Nanobody mutations against a LigA subunit domain protein

The target was an extradiol ring-cleavage dioxygenase LigAB LigA subunit domain-containing protein from Chloroflexota.

Target sequence: MSVYAIHKLLWLSEEDSEFRARLQSDPEEAMKGFAFTAEEVQALRNGDVHTLHQWGVSNFLMRVMPMHGLFGMTNETYRERIGKESPRLQV

Starting nanobody, numbered sequentially like the target: QVKLQQSGGGLVQPGGSLRLSCAASESFSRRYFAGWYRQAPGNQRELVATIDSRGNTDYADSVKGRFTISRDNAKNTVYLQMNNLEPGDTAVYYCNLMYLDSRRRAYGYWGQGTQVTVSS

Structure prediction before any mutation:
């Protein structure tokens, strides 16, 4: 499992405002530019920060998700999911 | 293009220490994300430690308290101090650097790899 691609997506969403806007408006299209596995796509799509954390994704990069509303994340859902068993949401 | 030159690996006994270095060939923006990864034979490459341009660090659970990532911005160099090494730390270690250039193009560069071997 490569956390590198997840780190790149999250880092770009913080540092590149054009990429961030694309990720916010059309996340499925934005993810096509990355070599994600189906598991990685599913975890991102569902905002499954618990699983991302278990895979070793940087805590500092994961905060980008609720900060910019990526994948529907809010500060409330982030707090719930990162601190407990993360629900797996199907989209 | 940026090149990352790694150094500092080698053979060490359990309980020993090594310091890995990863020097960038040229200066880059202050907006970056750097890390160390490792790959043992037959395994996938795994994350070891990360550092961002603000100095925030993160570590794999298996290395917390033993490894320290750091950066010398003036030298464009990232370090990994590895203390209390165990045989399970034996791997090829790779540094990675992500940054945006002046045209906002994103780059990810990998070092060439350096072998760390911990054996009695």
């Amino acid at each position: 499992m490569s956390v590198y691609a997840i780190h790149k997506l999250l880092w770009l969403s913080e540092e590149d405002s054009e990429f961030r806007a694309r990720l916010q408006s059309d996340p499925e299209e934005a993810m096509k530019g990355f070599a994600f596995t189906a598991e990685e796509v599913q975890a991102l799509r569902n905002g499954d920060v618990h699983t991302l954390h278990q895979w070793g994704v940087s805590n500092f990069l994961m905060r980008v998700m609720p900060m910019h509303g990526l994948f529907g994340m809010t500060n409330e859902t982030y707090r719930e999911r990162i601190g407990k068993e993360s629900p797996r949401l199907q989209v | 293009q940026v090149k990352l030159q790694q150094s500092g690996g080698g053979l060490v006994q359990p309980g020993g220490s090594l310091r890995l270095s990863c020097a960038a060939s040229e200066s880059f923006s202050r907006r970056y994300f750097a890390g160390w990864y490792r790959q043992a034979p037959g395994n996938q490459r795994e994350l070891v430690a990360t550092i961002d341009s603000r100095g925030n660090t993160d570590y794999a659970d298996s290395v917390k308290g033993r490894f320290t990532i750091s950066r010398d911005n003036a030298k464009n160099t990232v370090y990994l101090q590895m203390n209390n090494l165990e045989p399970g730390d034996t791997a090829v270690y790779y540094c990675n650097l992500m940054y945006l250039d002046s045209r906002r193009r994103a780059y990810g560069y990998w070092g060439q790899g350096t072998q760390v071997t911990v054996s009695s």

Nothing was measured in the laboratory; all structures and effects on binding were computed.

Round 1 made the mutation N96→M in the binder's CDR3, and predicted affinity fell. Both side chains lay against target Y4, while binder L47 lost contact with target V3. Despite new polar contacts elsewhere, the longer, nonpolar methionine seemed a poorer fit.

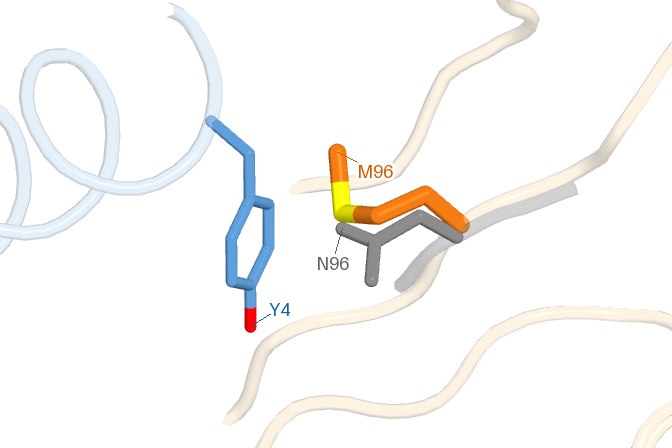
N96→M beside target Y4, with the old side chain gray, the new one orange and target residues blue. The close-ups each come from a single predicted structure, whose polar contacts are dashed; only those that persist from model to model count as bonds in the text.

Round 2 tried N96→D, and predicted binding was sharply reduced. No reliable complex emerged. Aspartate is about the size of asparagine, so the likely problem was placing a charge against the target's Y4 ring.

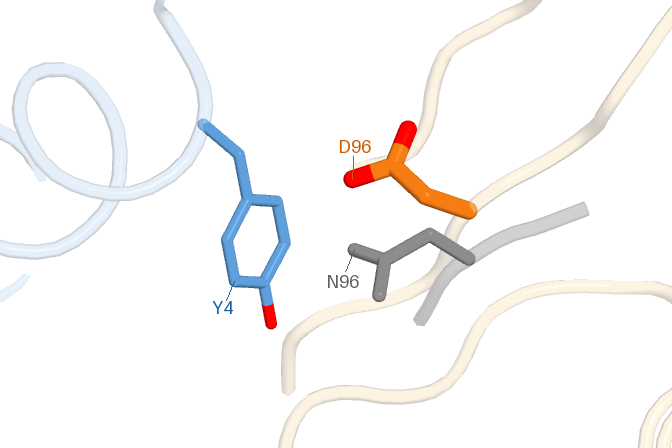
N96→D beside target Y4.

Round 3 combined Y32→E, D58→I, N96→G and L100→E, which were predicted to diminish binding greatly. The model could not place this variant with confidence. Isoleucine could not reproduce D58's hydrogen bond to the target's N59 backbone, and glutamate put an acid where L100 had touched target W11 and E15. Either may have contributed.

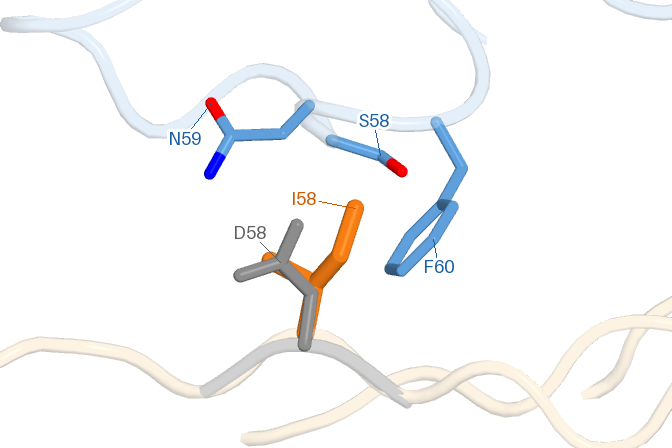
D58→I near target S58, N59 and F60, with the variant overlaid on the earlier pose.

With R31→K, N56→V, D58→E and L100→D in round 4, predicted affinity fell steeply. K31 kept the salt bridge to target E15, V56 still touched target F60, and E58 extended its contacts along target S58 to F60. D100, however, brought a negative charge close to target E15, making repulsion a plausible but unisolated cause.

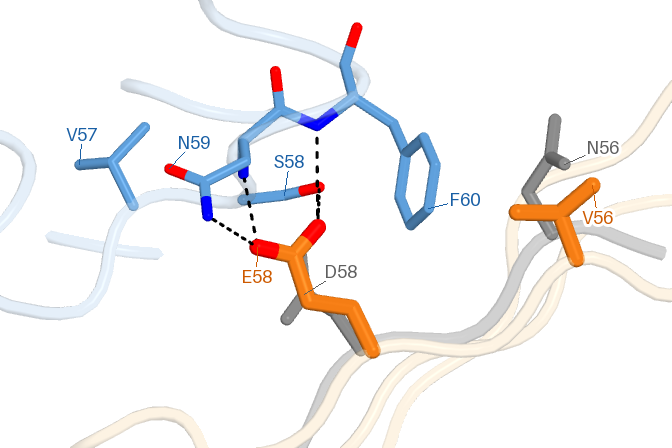
D58→E and N56→V beside target V57, S58, N59 and F60.

Round 5 introduced G108→D in CDR3, and predicted affinity rose. Glycine had only grazed target Y4. Aspartate hydrogen-bonded to it, rested against Y4 and K8, and formed a salt bridge with K8. These gains apparently outweighed packing lost by binder L47 and M98, and the variant became the parent sequence.

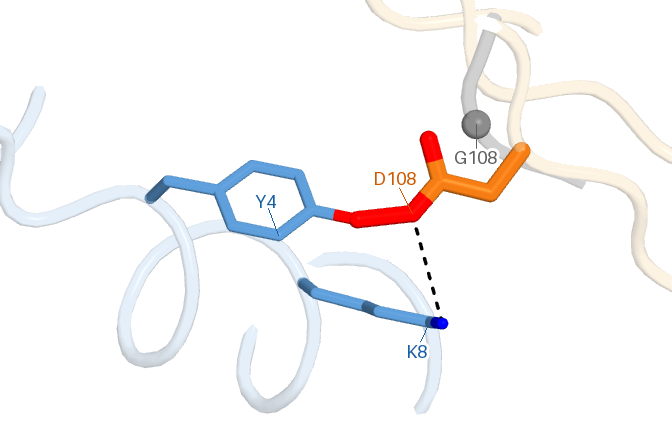
G108→D beside target Y4 and K8.

In round 6, F33→L in CDR1 improved predicted binding. Leucine kept contact with target W11 and L61 but gave up H7, which gained a hydrogen bond from binder Y37. Binder Q44 reached target M1, and R31 traded its salt bridge with target E15 for a hydrogen bond to that residue's backbone. The smaller hydrophobic side chain may have let its neighbors settle better. L33 joined D108 in the parent sequence.

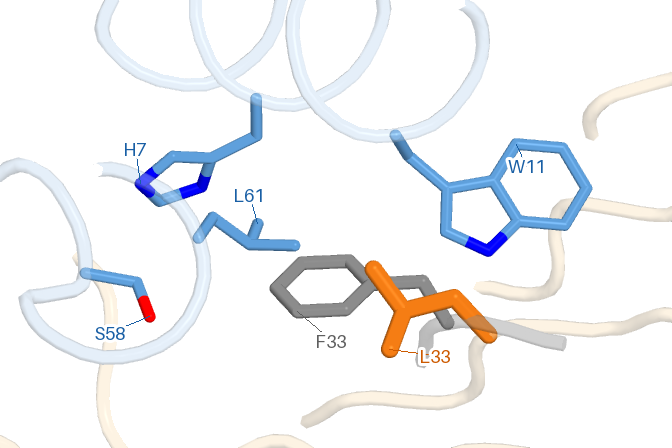
F33→L among target H7, W11, S58 and L61.

Round 7 brought together Y32→A, L33→Q, Y99→M and R104→K, and predicted affinity dropped a long way. Polar Q33 retained target W11 but lost L61, and K104 no longer formed arginine's salt bridge with target D16. Positions 32 and 99 had been peripheral, so the other changes were likelier causes, although R31 regained its salt bridge.

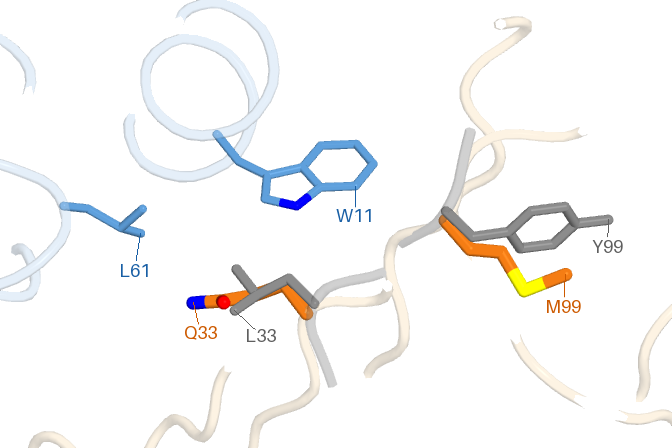
L33→Q and Y99→M near target W11 and L61.

Round 8 tested R104→Y alone, which was predicted to diminish binding severely. Tyrosine still lay against target D16 but could not form a salt bridge. Mere contact with this acidic loop residue thus appeared insufficient, and arginine's charge and reach probably both mattered.

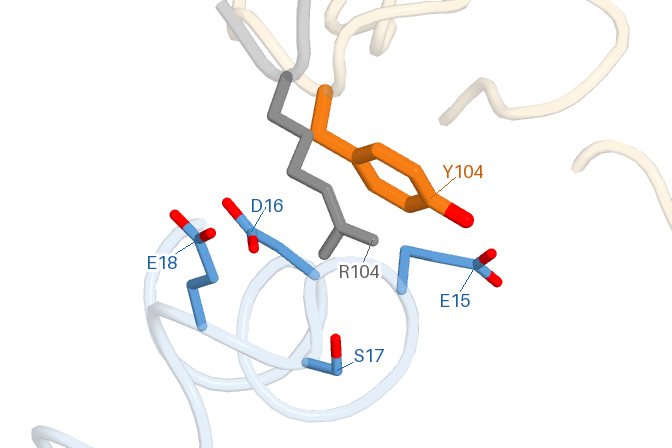
R104→Y beside target E15, D16, S17 and E18.

For R31→Y, D58→L, N96→I and M98→W in round 9, predicted binding was greatly reduced. No dependable arrangement was found. Leucine and isoleucine removed side chains that had hydrogen-bonded to target S58 through F60 and to Y4, respectively. Tryptophan may also have crowded the space M98 filled among target Y4, K8 and W11.

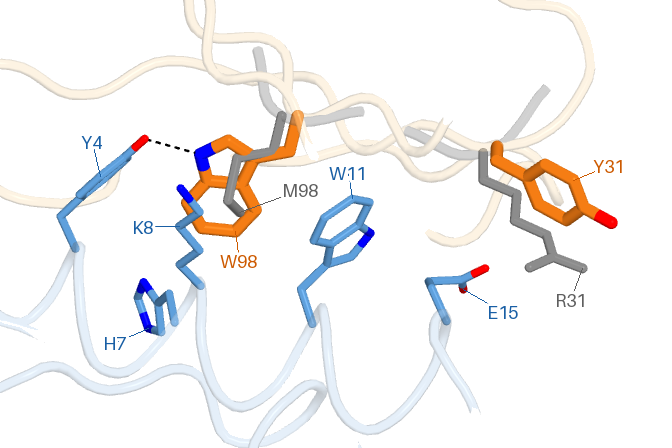
M98→W and R31→Y near target Y4, H7, K8, W11 and E15.

Round 10 made Y32→W, D58→N, R104→A and D108→I, and predicted affinity fell substantially. The binder shifted on the target. N58 lacked aspartate's hydrogen bonds, A104 left target D16, and I108 touched target W11 instead of Y4 and K8. Losing several polar anchors together could explain the move.

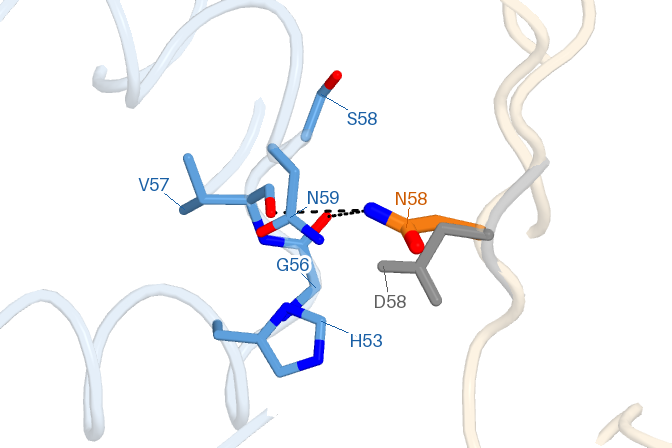
D58→N near target H53, G56, S58 and N59, with the old binder overlaid on the new pose.

In round 11, L33→F, Y99→L, R103→S and D108→G left predicted binding much reduced. G108 hydrogen-bonded to target Y4 through its backbone but offered nothing to K8, and binder N96 lost its own bond to Y4. Contacts at the other mutated positions hardly changed. The result was consistent with undoing both earlier gains.

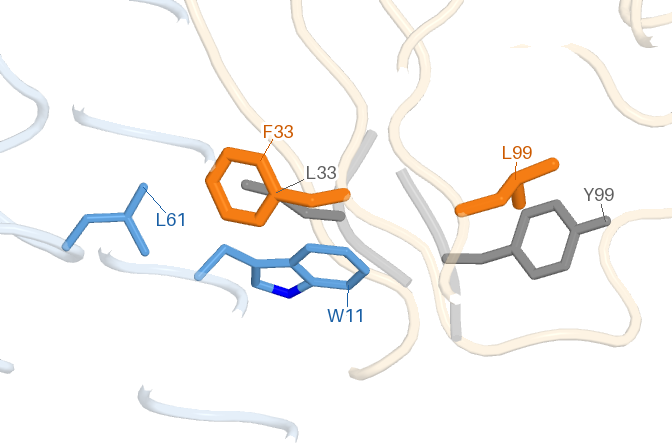
L33→F and Y99→L near target W11 and L61.

Round 12 tried Y32→W by itself, and predicted binding was essentially unchanged. Either ring only brushed target W11, though binder M98 picked up contact with target H7. Extra bulk seemed to offer little at this edge, and the parent sequence kept Y32.

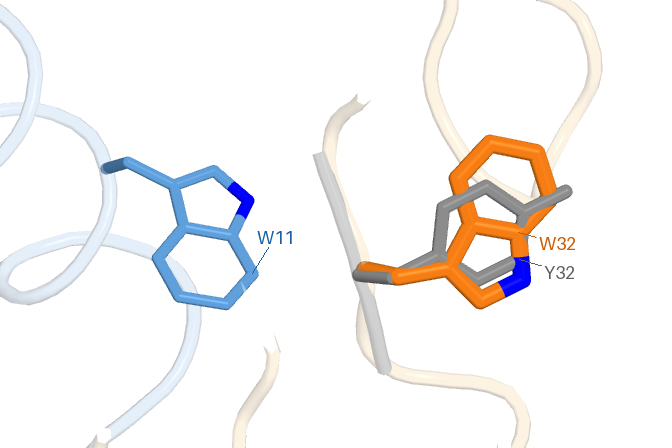
Y32→W beside target W11.

D108→N, in round 13, caused a large fall in predicted affinity. The variant had no trustworthy docked position. Asparagine preserves aspartate's size and can still hydrogen-bond, which pointed to the charge pairing with target K8 as essential to this position's contribution.

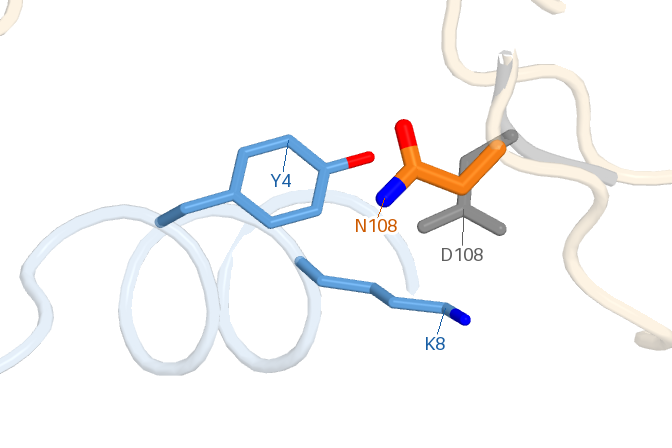
D108→N near target Y4 and K8, with the variant overlaid on the earlier pose.

Round 14 made A106→E in CDR3, and predicted affinity fell. Alanine had scarcely reached target L12, whereas glutamate touched L12 and K8 and formed a salt bridge with K8. Binder N96, however, lost its hydrogen bond to target Y4. A second acid may have added little to a lysine already paired with D108.

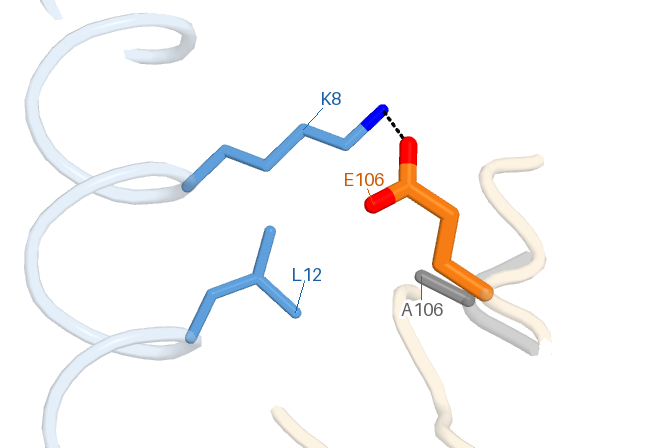
A106→E beside target K8 and L12.

Round 15's mutation, D108→E, was predicted to diminish binding markedly. Glutamate preserved the salt bridge to target K8 but lost both the hydrogen bond and the packing with Y4. Taken with the asparagine result, this suggested that the site needed a negative charge at aspartate's shorter reach.

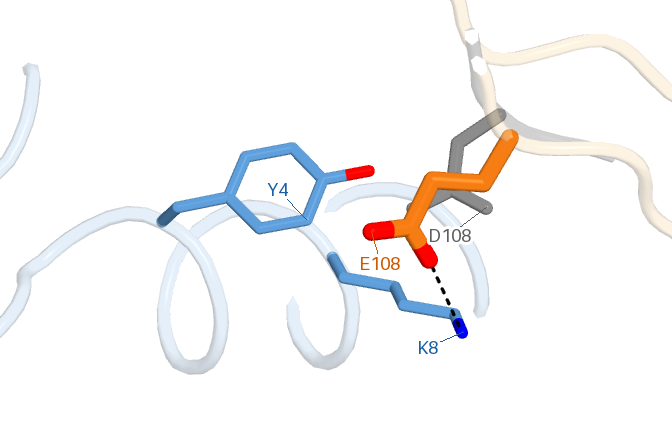
D108→E beside target Y4 and K8.

When round 16 combined R54→K, N96→R, Y99→R and L100→K, predicted affinity plunged. The model settled on no convincing complex. Long, charged side chains replaced N96 beside target Y4 and L100 against target W11, L12, E15 and D16. Both may have fitted poorly, but their effects could not be separated.

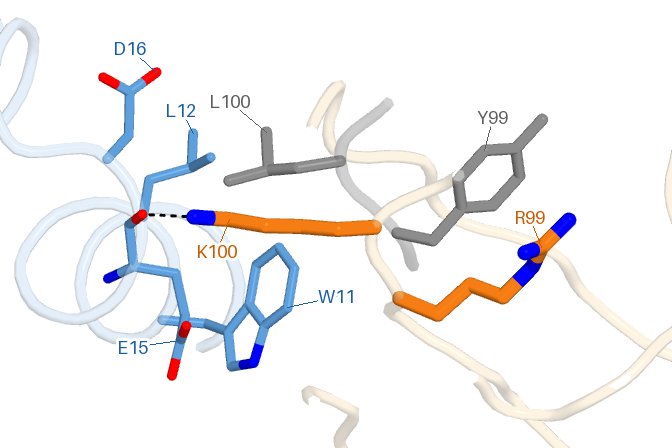
L100→K and Y99→R near target W11, L12, E15 and D16.

Round 17 introduced T57→I, Y99→E, R103→G and A106→L, which together were predicted to boost binding. L106 made a hydrophobic contact with target W11 that alanine had lacked, while L100 lost touch with target D16. Positions 57 and 103 still made no lasting contact, and E99 only skimmed W11. Leucine was the visible gain, but no variant isolated it, and all four mutations were kept.

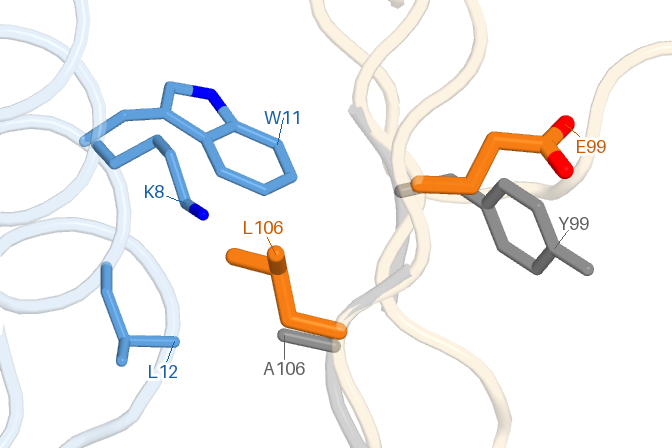
A106→L and Y99→E near target K8, W11 and L12.

That variant was the best overall, carrying F33→L, T57→I, Y99→E, R103→G, A106→L and G108→D. Its interface was modelled with confidence, and predicted binding was greatly improved over the start.

Final sequence: QVKLQQSGGGLVQPGGSLRLSCAASESFSRRYLAGWYRQAPGNQRELVATIDSRGNIDYADSVKGRFTISRDNAKNTVYLQMNNLEPGDTAVYYCNLMELDSGRRLYDYWGQGTQVTVSS

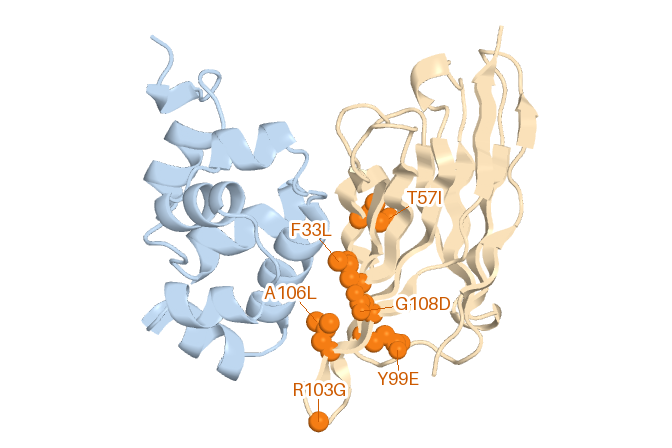
The final complex, with the target pale blue, the binder pale orange and side chains that differ from the start as orange spheres.

For this target, the predictions favored hydrophobic cover on W11, supplied by binder L33, M98, L100 and L106, with leucine preferred to phenylalanine at 33. Target Y4 was held by binder Y37, W110 and a small, neutral N96. The clearest polar preferences were aspartate at binder 108, reaching both target Y4 and K8, and arginine at 104, facing target D16. Binder D58 hydrogen-bonded along target S58 to F60, and R31 and R54 engaged target E15, although none of these was tested alone.

The predictions argued against neutralizing or lengthening D108, replacing N96 with methionine or an acid, removing the charge at 104, and adding a second acid toward target K8 from position 106. Charged residues at binder 100 and replacements for D58 also looked unfavorable, though only in combination with other mutations.